User: The target is an HTH gntR-type domain-containing protein from Listeriaceae.

Target sequence: MYTLDSQSHVPIYEQIVGLIRSYCISGILQPGEKLMSVREMSTHLLVNPNTVGKAYKELERLGIIETKLGRGSYVAYASDNRPNEEALALFRRNLEELVLEANYLRIEEQELQNFVKQHYRSLEGENR

Starting minibinder: SLERELERAYRIYVRALRETNEDFKRRFRELQREEREAIERGASEEEIQAVRNRIVKLIRKTLRNFRFLGVLFERRVKALIKEHQ

Predicted starting complex, target first:
Amino acid sequence: MYTLDSQSHVPIYEQIVGLIRSYCISGILQPGEKLMSVREMSTHLLVNPNTVGKAYKELERLGIIETKLGRGSYVAYASDNRPNEEALALFRRNLEELVLEANYLRIEEQELQNFVKQHYRSLEGENR
Amino acid sequence: SLERELERAYRIYVRALRETNEDFKRRFRELQREEREAIERGASEEEIQAVRNRIVKLIRKTLRNFRFLGVLFERRVKALIKEHQ
């Protein structure tokens, strides 16, 4: 879980994107769920509405949310079996960075595989 | 069923609270260490107070995050009840 940090080198709008994305991944926000309006979100996060609006546009570009004209913004459905290409590319780059860091930290491949296995098992047990 | 969906939503909410608390504890311990190290090296009172101010900010941000998660959970519960009416 993330908190917004005005002293971070990461722009606030990007931090909001990451926050909403993490809520979608964790299930706090479900597909088809209506998001708060930009104004409501601005109030809860204590962030300028223009910055929240920018974050919502970026979330839409990434396929994480969908805006329905006159009705607001909604968490996008994974309506087909294929993930968004941009999201997959980002995931692969993050994985490459992680493997490089694991190698730097002298984490053996088998140890890394074991961490992954344990995490998948944990997801099955906790979300059911 | 509505009961099953409510239970799942609650479990996700509780997990988010637990993760937020663990993140807070980790960051809080880091700032406490920074404060102790500044005191030990003889840092100025102004520098030590800056670290203490960061601790106060961390606490306030964490409380805001707890409140925000509560709002998201309440909205999810209301939506589920409406869907089953």
């Amino acid at each position: 879980m993330y908190t917004l940090d005005s002293q971070s080198h990461v722009p606030i709008y990007e931090q909001i994107v990451g926050l909403i994305r993490s809520y979608c991944i964790s299930g706090i926000l479900q597909p088809g769920e209506k998001l708060m309006s930009v104004r409501e979100m601005s109030t809860h996060l204590l962030v300028n509405p223009n910055t929240v609006g920018k974050a919502y546009k970026e979330l839409e570009r990434l396929g994480i949310i969908e805006t329905k004209l006159g009705r607001g913004s909604y968490v996008a459905y994974a309506s087909d079996n294929r993930p968004n290409e941009e999201a997959l590319a980002l995931f692969r780059r993050n994985l490459e960075e992680l493997v490089l860091e694991a190698n730097y930290l002298r984490i053996e491949e088998q140890e890394l595989q074991n961490f992954v296995k344990q995490h998948y098992r944990s997801l099955e047990g906790e979300n059911r | 069923s509505l009961e099953r969906e409510l239970e799942r939503a609650y479990r996700i909410y509780v997990r988010a609270l637990r993760e937020t608390n663990e993140d807070f504890k980790r960051r809080f311990r880091e700032l406490q260490r920074e404060e102790r190290e500044a005191i030990e090296r003889g840092a100025s009172e102004e520098e030590i107070q800056a670290v203490r101010n960061r601790i106060v900010k961390l606490i306030r941000k964490t409380l805001r995050n707890f409140r925000f998660l509560g709002v998201l959970f309440e909205r999810r519960v209301k939506a589920l009840i409406k869907e089953h009416q």

All structures and outcomes here are computed predictions, unconfirmed by experiment.

What does the binder change F68W do to binding?

Reply: It greatly weakens predicted binding. Phe68, on helix 2, nestles among the target's Tyr23, Met36, Met41, His44 and Leu45, a largely hydrophobic pocket suited to a nonpolar ring. With tryptophan the binder cannot be placed reliably, perhaps because the larger side chain overfills that space.

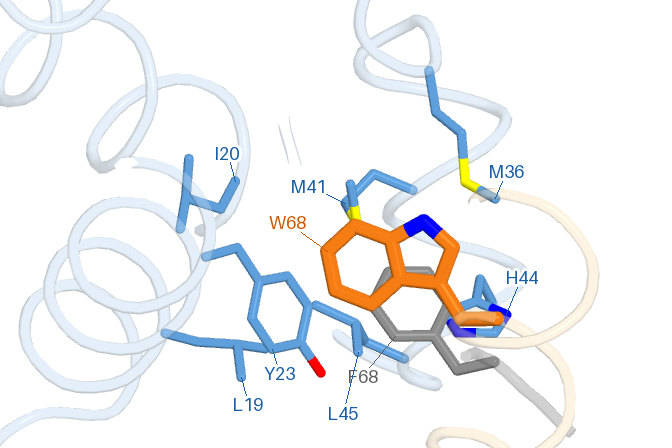
F68W near target Tyr23, Met41 and Leu45, with the old side chain gray, the new one orange and target residues blue. Only one of the repeated predictions is pictured each time, with dashes for its possible hydrogen bonds; the discussion ignores those that don't recur across predictions.

User: Does the R64I variant bind more tightly or more loosely than the starting design?

Reply: More tightly, by prediction, so it becomes the parent for further changes. Arg64 on helix 2 touches target Leu46, while isoleucine also reaches Leu45. A branched hydrocarbon probably suits these leucines better than a charged side chain does. Elsewhere, binder Asn65 gains a hydrogen bond to target Tyr23, binder Lys61 loses one to the target's Leu4 backbone, and binder Val71 leaves target Met36.

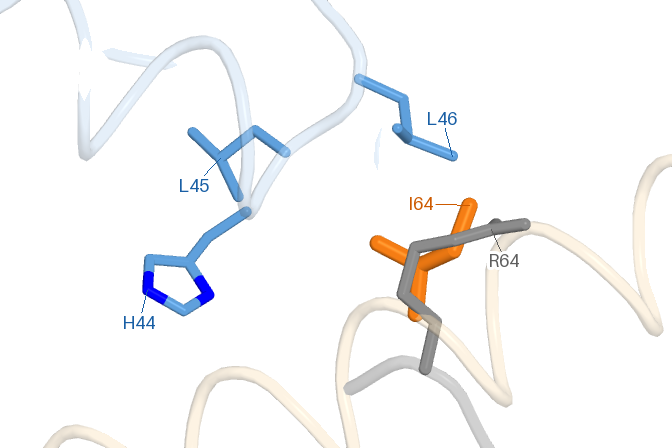
R64I beside target Leu45 and Leu46.

User: Does K61V+R76H hold the target more firmly than the parent?

Reply: No, less firmly in the prediction, so both changes are dropped. On helix 2, Val61 rests on target Thr3, which lysine only grazed, and His76 keeps arginine's contact with target Gln30. These contacts don't explain the loss.

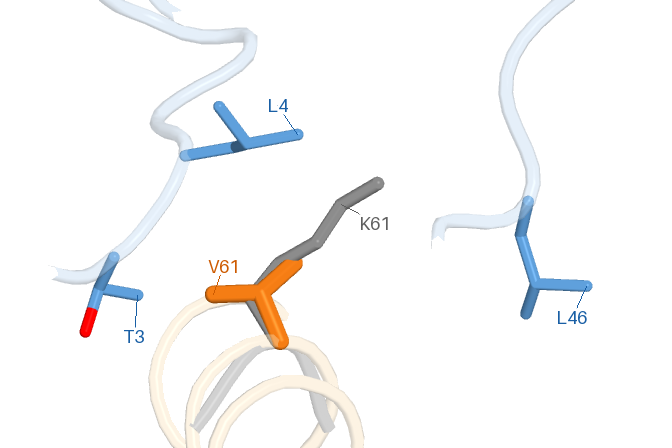
K61V near target Thr3, Leu4 and Leu46.

User: What does A16E+L69K do?

Reply: It sharply weakens predicted binding, leaving no dependable pose. In the parent, Ala16 on helix 1 touches target Met1, and Leu69 on helix 2 touches target Tyr23. Charges may be costly at these packing sites, though neither change is isolated.

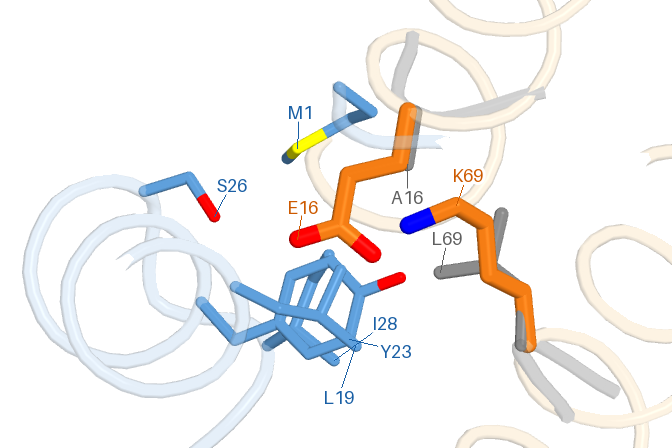
A16E+L69K laid onto the parent's pose, near target Met1, Tyr23 and Ile28.

User: Is the L69I variant tighter or looser than the parent?

Reply: Looser, as modelled, so Leu69 stays. Both side chains lie against target Tyr23, and binder Val71 even gains target Met36, so the contacts offer no explanation. Branching nearer the backbone may suit the helix less well.

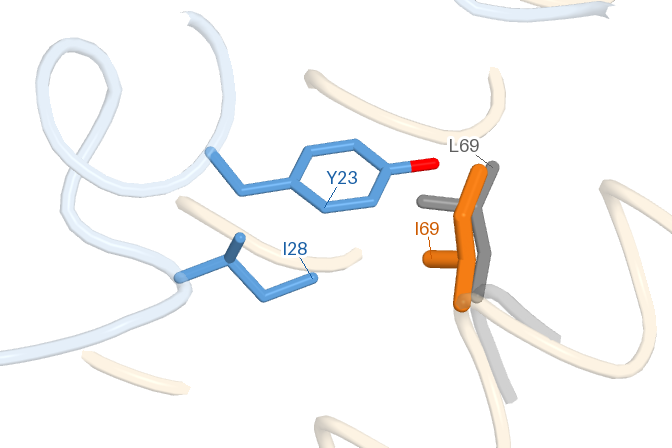
L69I beside target Tyr23 and Ile28.

User: Does L72A give a firmer hold?

Reply: No, the predicted hold is far weaker. Leu72 on helix 2 bridges target Tyr23 and Ile28. Alanine is probably too short for that, and the binder's placement becomes uncertain.

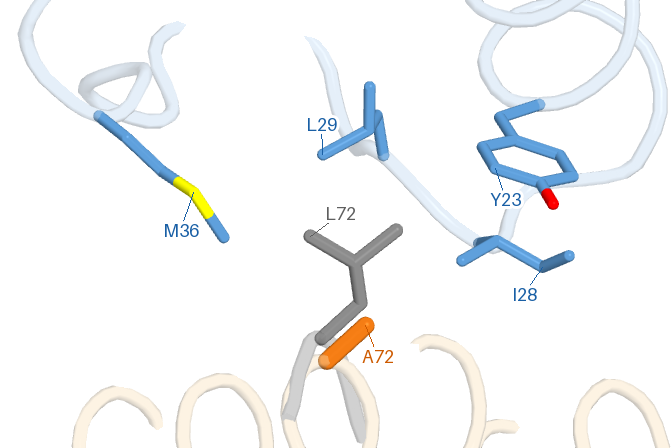
L72A laid onto the parent's pose, near target Tyr23 and Ile28.

User: How does K61D affect binding?

Reply: It greatly strengthens predicted binding and is carried forward. Where lysine skimmed the target, Asp61 hydrogen-bonds to the backbone and side chain of target Ser6, in a loop near the start of the chain. Binder Arg27 gains a salt bridge to target Asp5, and binder Arg54 and Lys57 reach target Gln7. These gains apparently outweigh having Asp5's like charge near Asp61 and losing a hydrogen bond from binder Asn65 to the target's Tyr2 backbone.

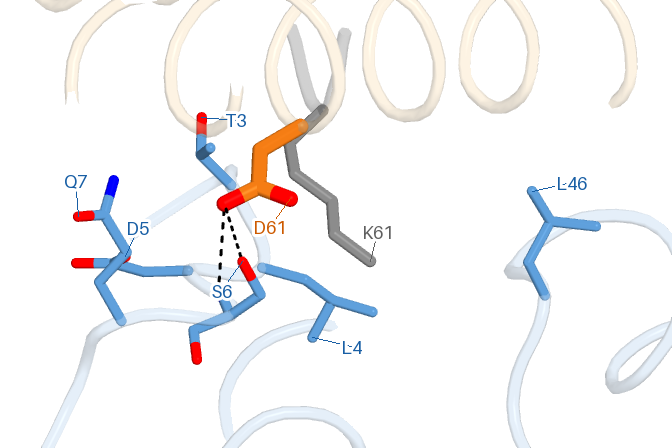
K61D near target Asp5, Ser6 and Gln7.

User: Does K57A+N65M bind more tightly or more loosely?

Reply: More tightly, by prediction, making it the new parent. On helix 2, Ala57 still touches target Gln7. Met65 trades asparagine's hydrogen bond to the target's Leu4 backbone for packing against Leu4 and Leu19, and keeps Thr3. Binder Thr20 and Asp23 also gain target Thr3, while binder Arg54 leaves target Gln7 and binder Phe68 leaves target Leu19. Burying methionine may help, but the credit belongs to the pair.

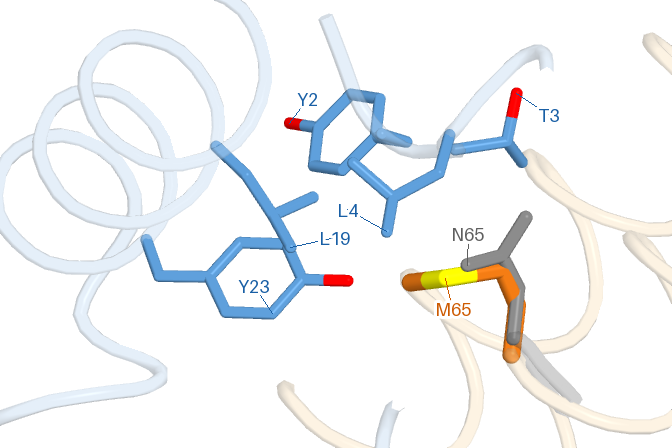
N65M among target Thr3, Leu4 and Leu19.

User: Is the target held more firmly with I64V?

Reply: No, about as firmly in the prediction, so Ile64 stays. Valine reaches the same target Leu45 and Leu46, suggesting that the extra carbon matters little.

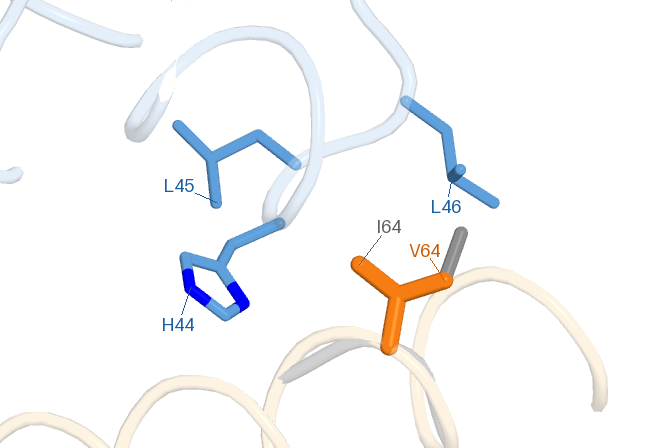
I64V beside target Leu45 and Leu46.

User: What does E19Q+M65L do?

Reply: Nothing notable to predicted binding, and the parent stands. Leu65 keeps methionine's partners, while Gln19 on helix 1 leaves target Tyr2 and merely brushes Met1. Added packing by binder Phe68 and Leu72 may offset contacts that Thr20 and Asp23 lose with target Thr3.

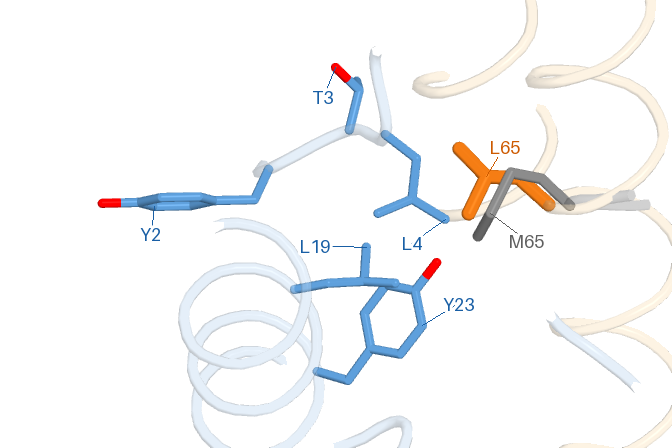
M65L among target Thr3, Leu4 and Leu19.

User: Is I64E+R75L tighter or looser than the parent?

Reply: Far looser, as modelled, with no reliable placement on the target. Glutamate puts a charge where Ile64 meets target Leu45 and Leu46. Further along helix 2, Arg75 lies over target Met36 and donates a hydrogen bond to the target's Lys34 backbone, which a leucine side chain cannot do. Either change, or both, could be responsible.

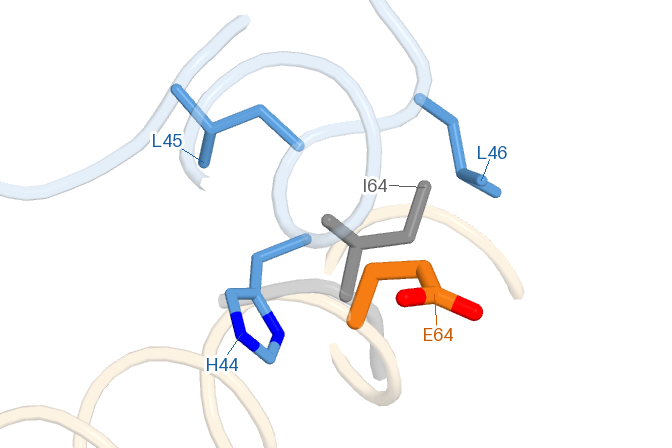
I64E laid onto the parent's pose, near target His44, Leu45 and Leu46.

User: Does R27K leave the target bound more firmly?

Reply: No, predicted binding is about the same, and Arg27 stays on helix 1. Lysine keeps the positive charge but loses the salt bridge to target Asp5 and the hydrogen bond to target Thr3, which it only grazes. These bonds therefore seem dispensable.

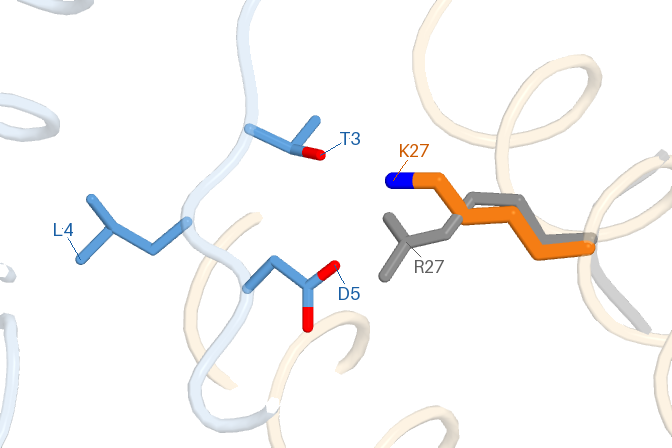
R27K near target Thr3, Leu4 and Asp5.

User: What does E30R+F68L do to binding?

Reply: It weakens predicted binding, so the parent is kept. Arg30 on helix 1 forms a salt bridge to target Asp5, where glutamate had no consistent partner. The binder also sits differently: Leu68 keeps target Met41 and Leu45 but trades Tyr23, Met36 and His44 for Ile16 and Leu19. Losing the ring may cost more than the salt bridge returns, though this variant cannot separate the two changes.

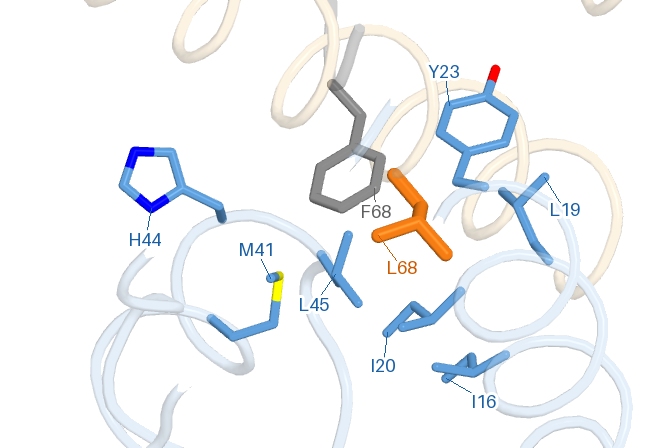
F68L among target Ile16, Leu19, Tyr23, Met41 and Leu45.

User: Does the D23L variant bind more tightly or more loosely?

Reply: Neither; it is predicted to bind about as well, and Asp23 stays on helix 1. Leucine replaces aspartate's hydrogen bond to target Thr3 with packing against the same residue. Threonine offers both a hydroxyl and a methyl group, which may be why either partner serves.

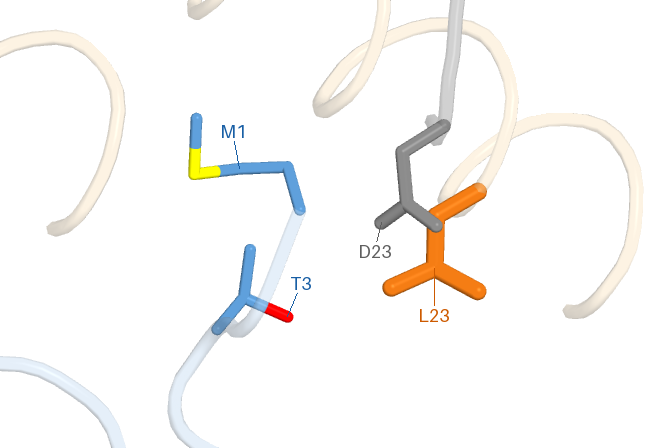
D23L near target Met1 and Thr3.

User: Does A57G+F68L hold the target more firmly than the parent?

Reply: No, far less firmly in the prediction. Gly57 gives up alanine's contact with target Gln7, and the binder again shifts, with Leu68 against target Ile16, Leu19, Met41 and Leu45. Glycine may also loosen helix 2. Both variants containing F68L fall behind, which casts suspicion on that change, although it is never tested alone.

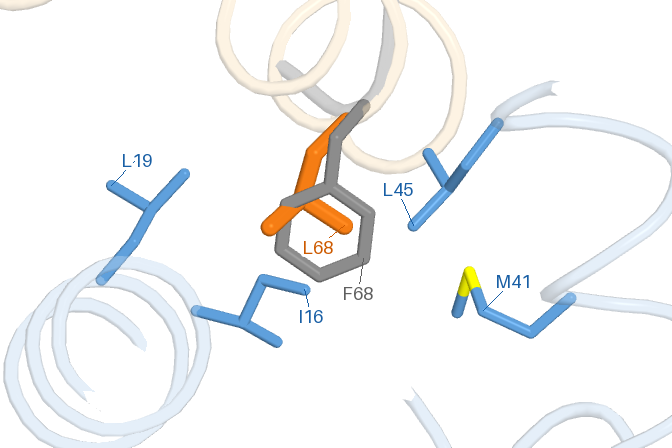
F68L with the parent laid onto the variant's pose, near target Ile16, Leu19, Met41 and Leu45.

User: What does E19F do?

Reply: Nothing notable; predicted binding holds steady, and Glu19 stays. Glutamate and phenylalanine both rest against target Tyr2, so pairing two aromatic rings here seems to add little.

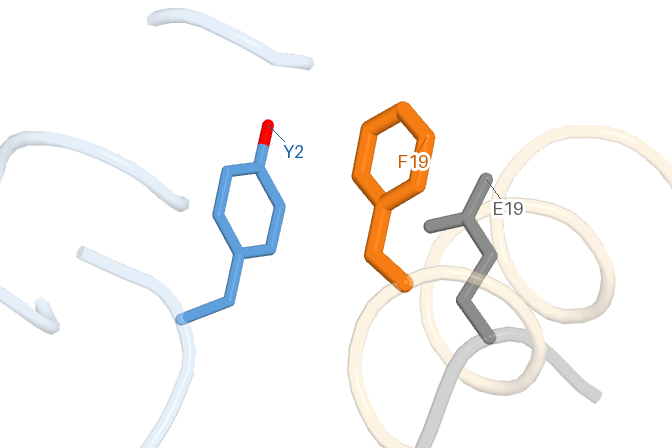
E19F beside target Tyr2.

User: Which variant ranks best overall, and what does this target want from a binder?

Reply: The best carries K57A+K61D+R64I+N65M. It is predicted to bind far better than the starting design, with a confidently modelled interface.

Final minibinder: SLERELERAYRIYVRALRETNEDFKRRFRELQREEREAIERGASEEEIQAVRNRIVALIRDTLIMFRFLGVLFERRVKALIKEHQ

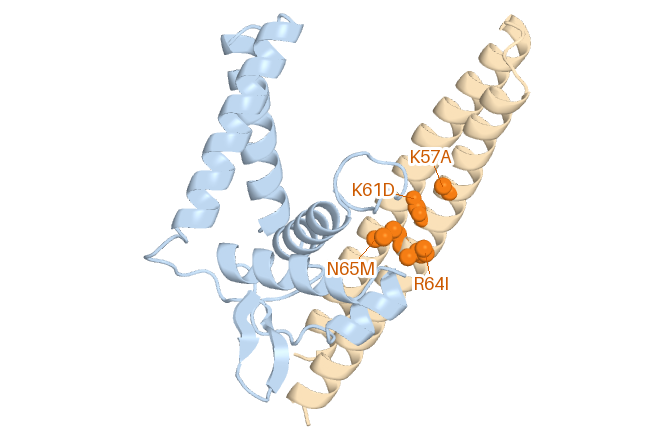
The whole final complex, with the target pale blue, the binder pale orange and the side chains that differ from the start as orange spheres.

The predictions favor a hydrophobic face on the binder's helix 2. Phe68 fills the pocket lined by target Tyr23, Met36, Met41, His44 and Leu45, while binder Leu69 and Leu72 cover target Tyr23, with Leu72 also reaching target Ile28. Position 64 suits isoleucine or valine against target Leu45 and Leu46. Position 65 accommodates methionine, and apparently leucine, against target Thr3, Leu4 and Leu19.

Beside that face, the predictions favor aspartate at 61, hydrogen-bonded to target Ser6. Ala57 and Arg75 are reasonable to keep, though neither is tested alone. Binder positions 19, 23 and 27 on helix 1 tolerate the replacements tried.

The predictions disfavor tryptophan at 68, isoleucine at 69 and alanine at 72. On the less direct evidence of paired changes, they also argue against leucine at 68 and against placing charges at the packing positions 16, 64 and 69.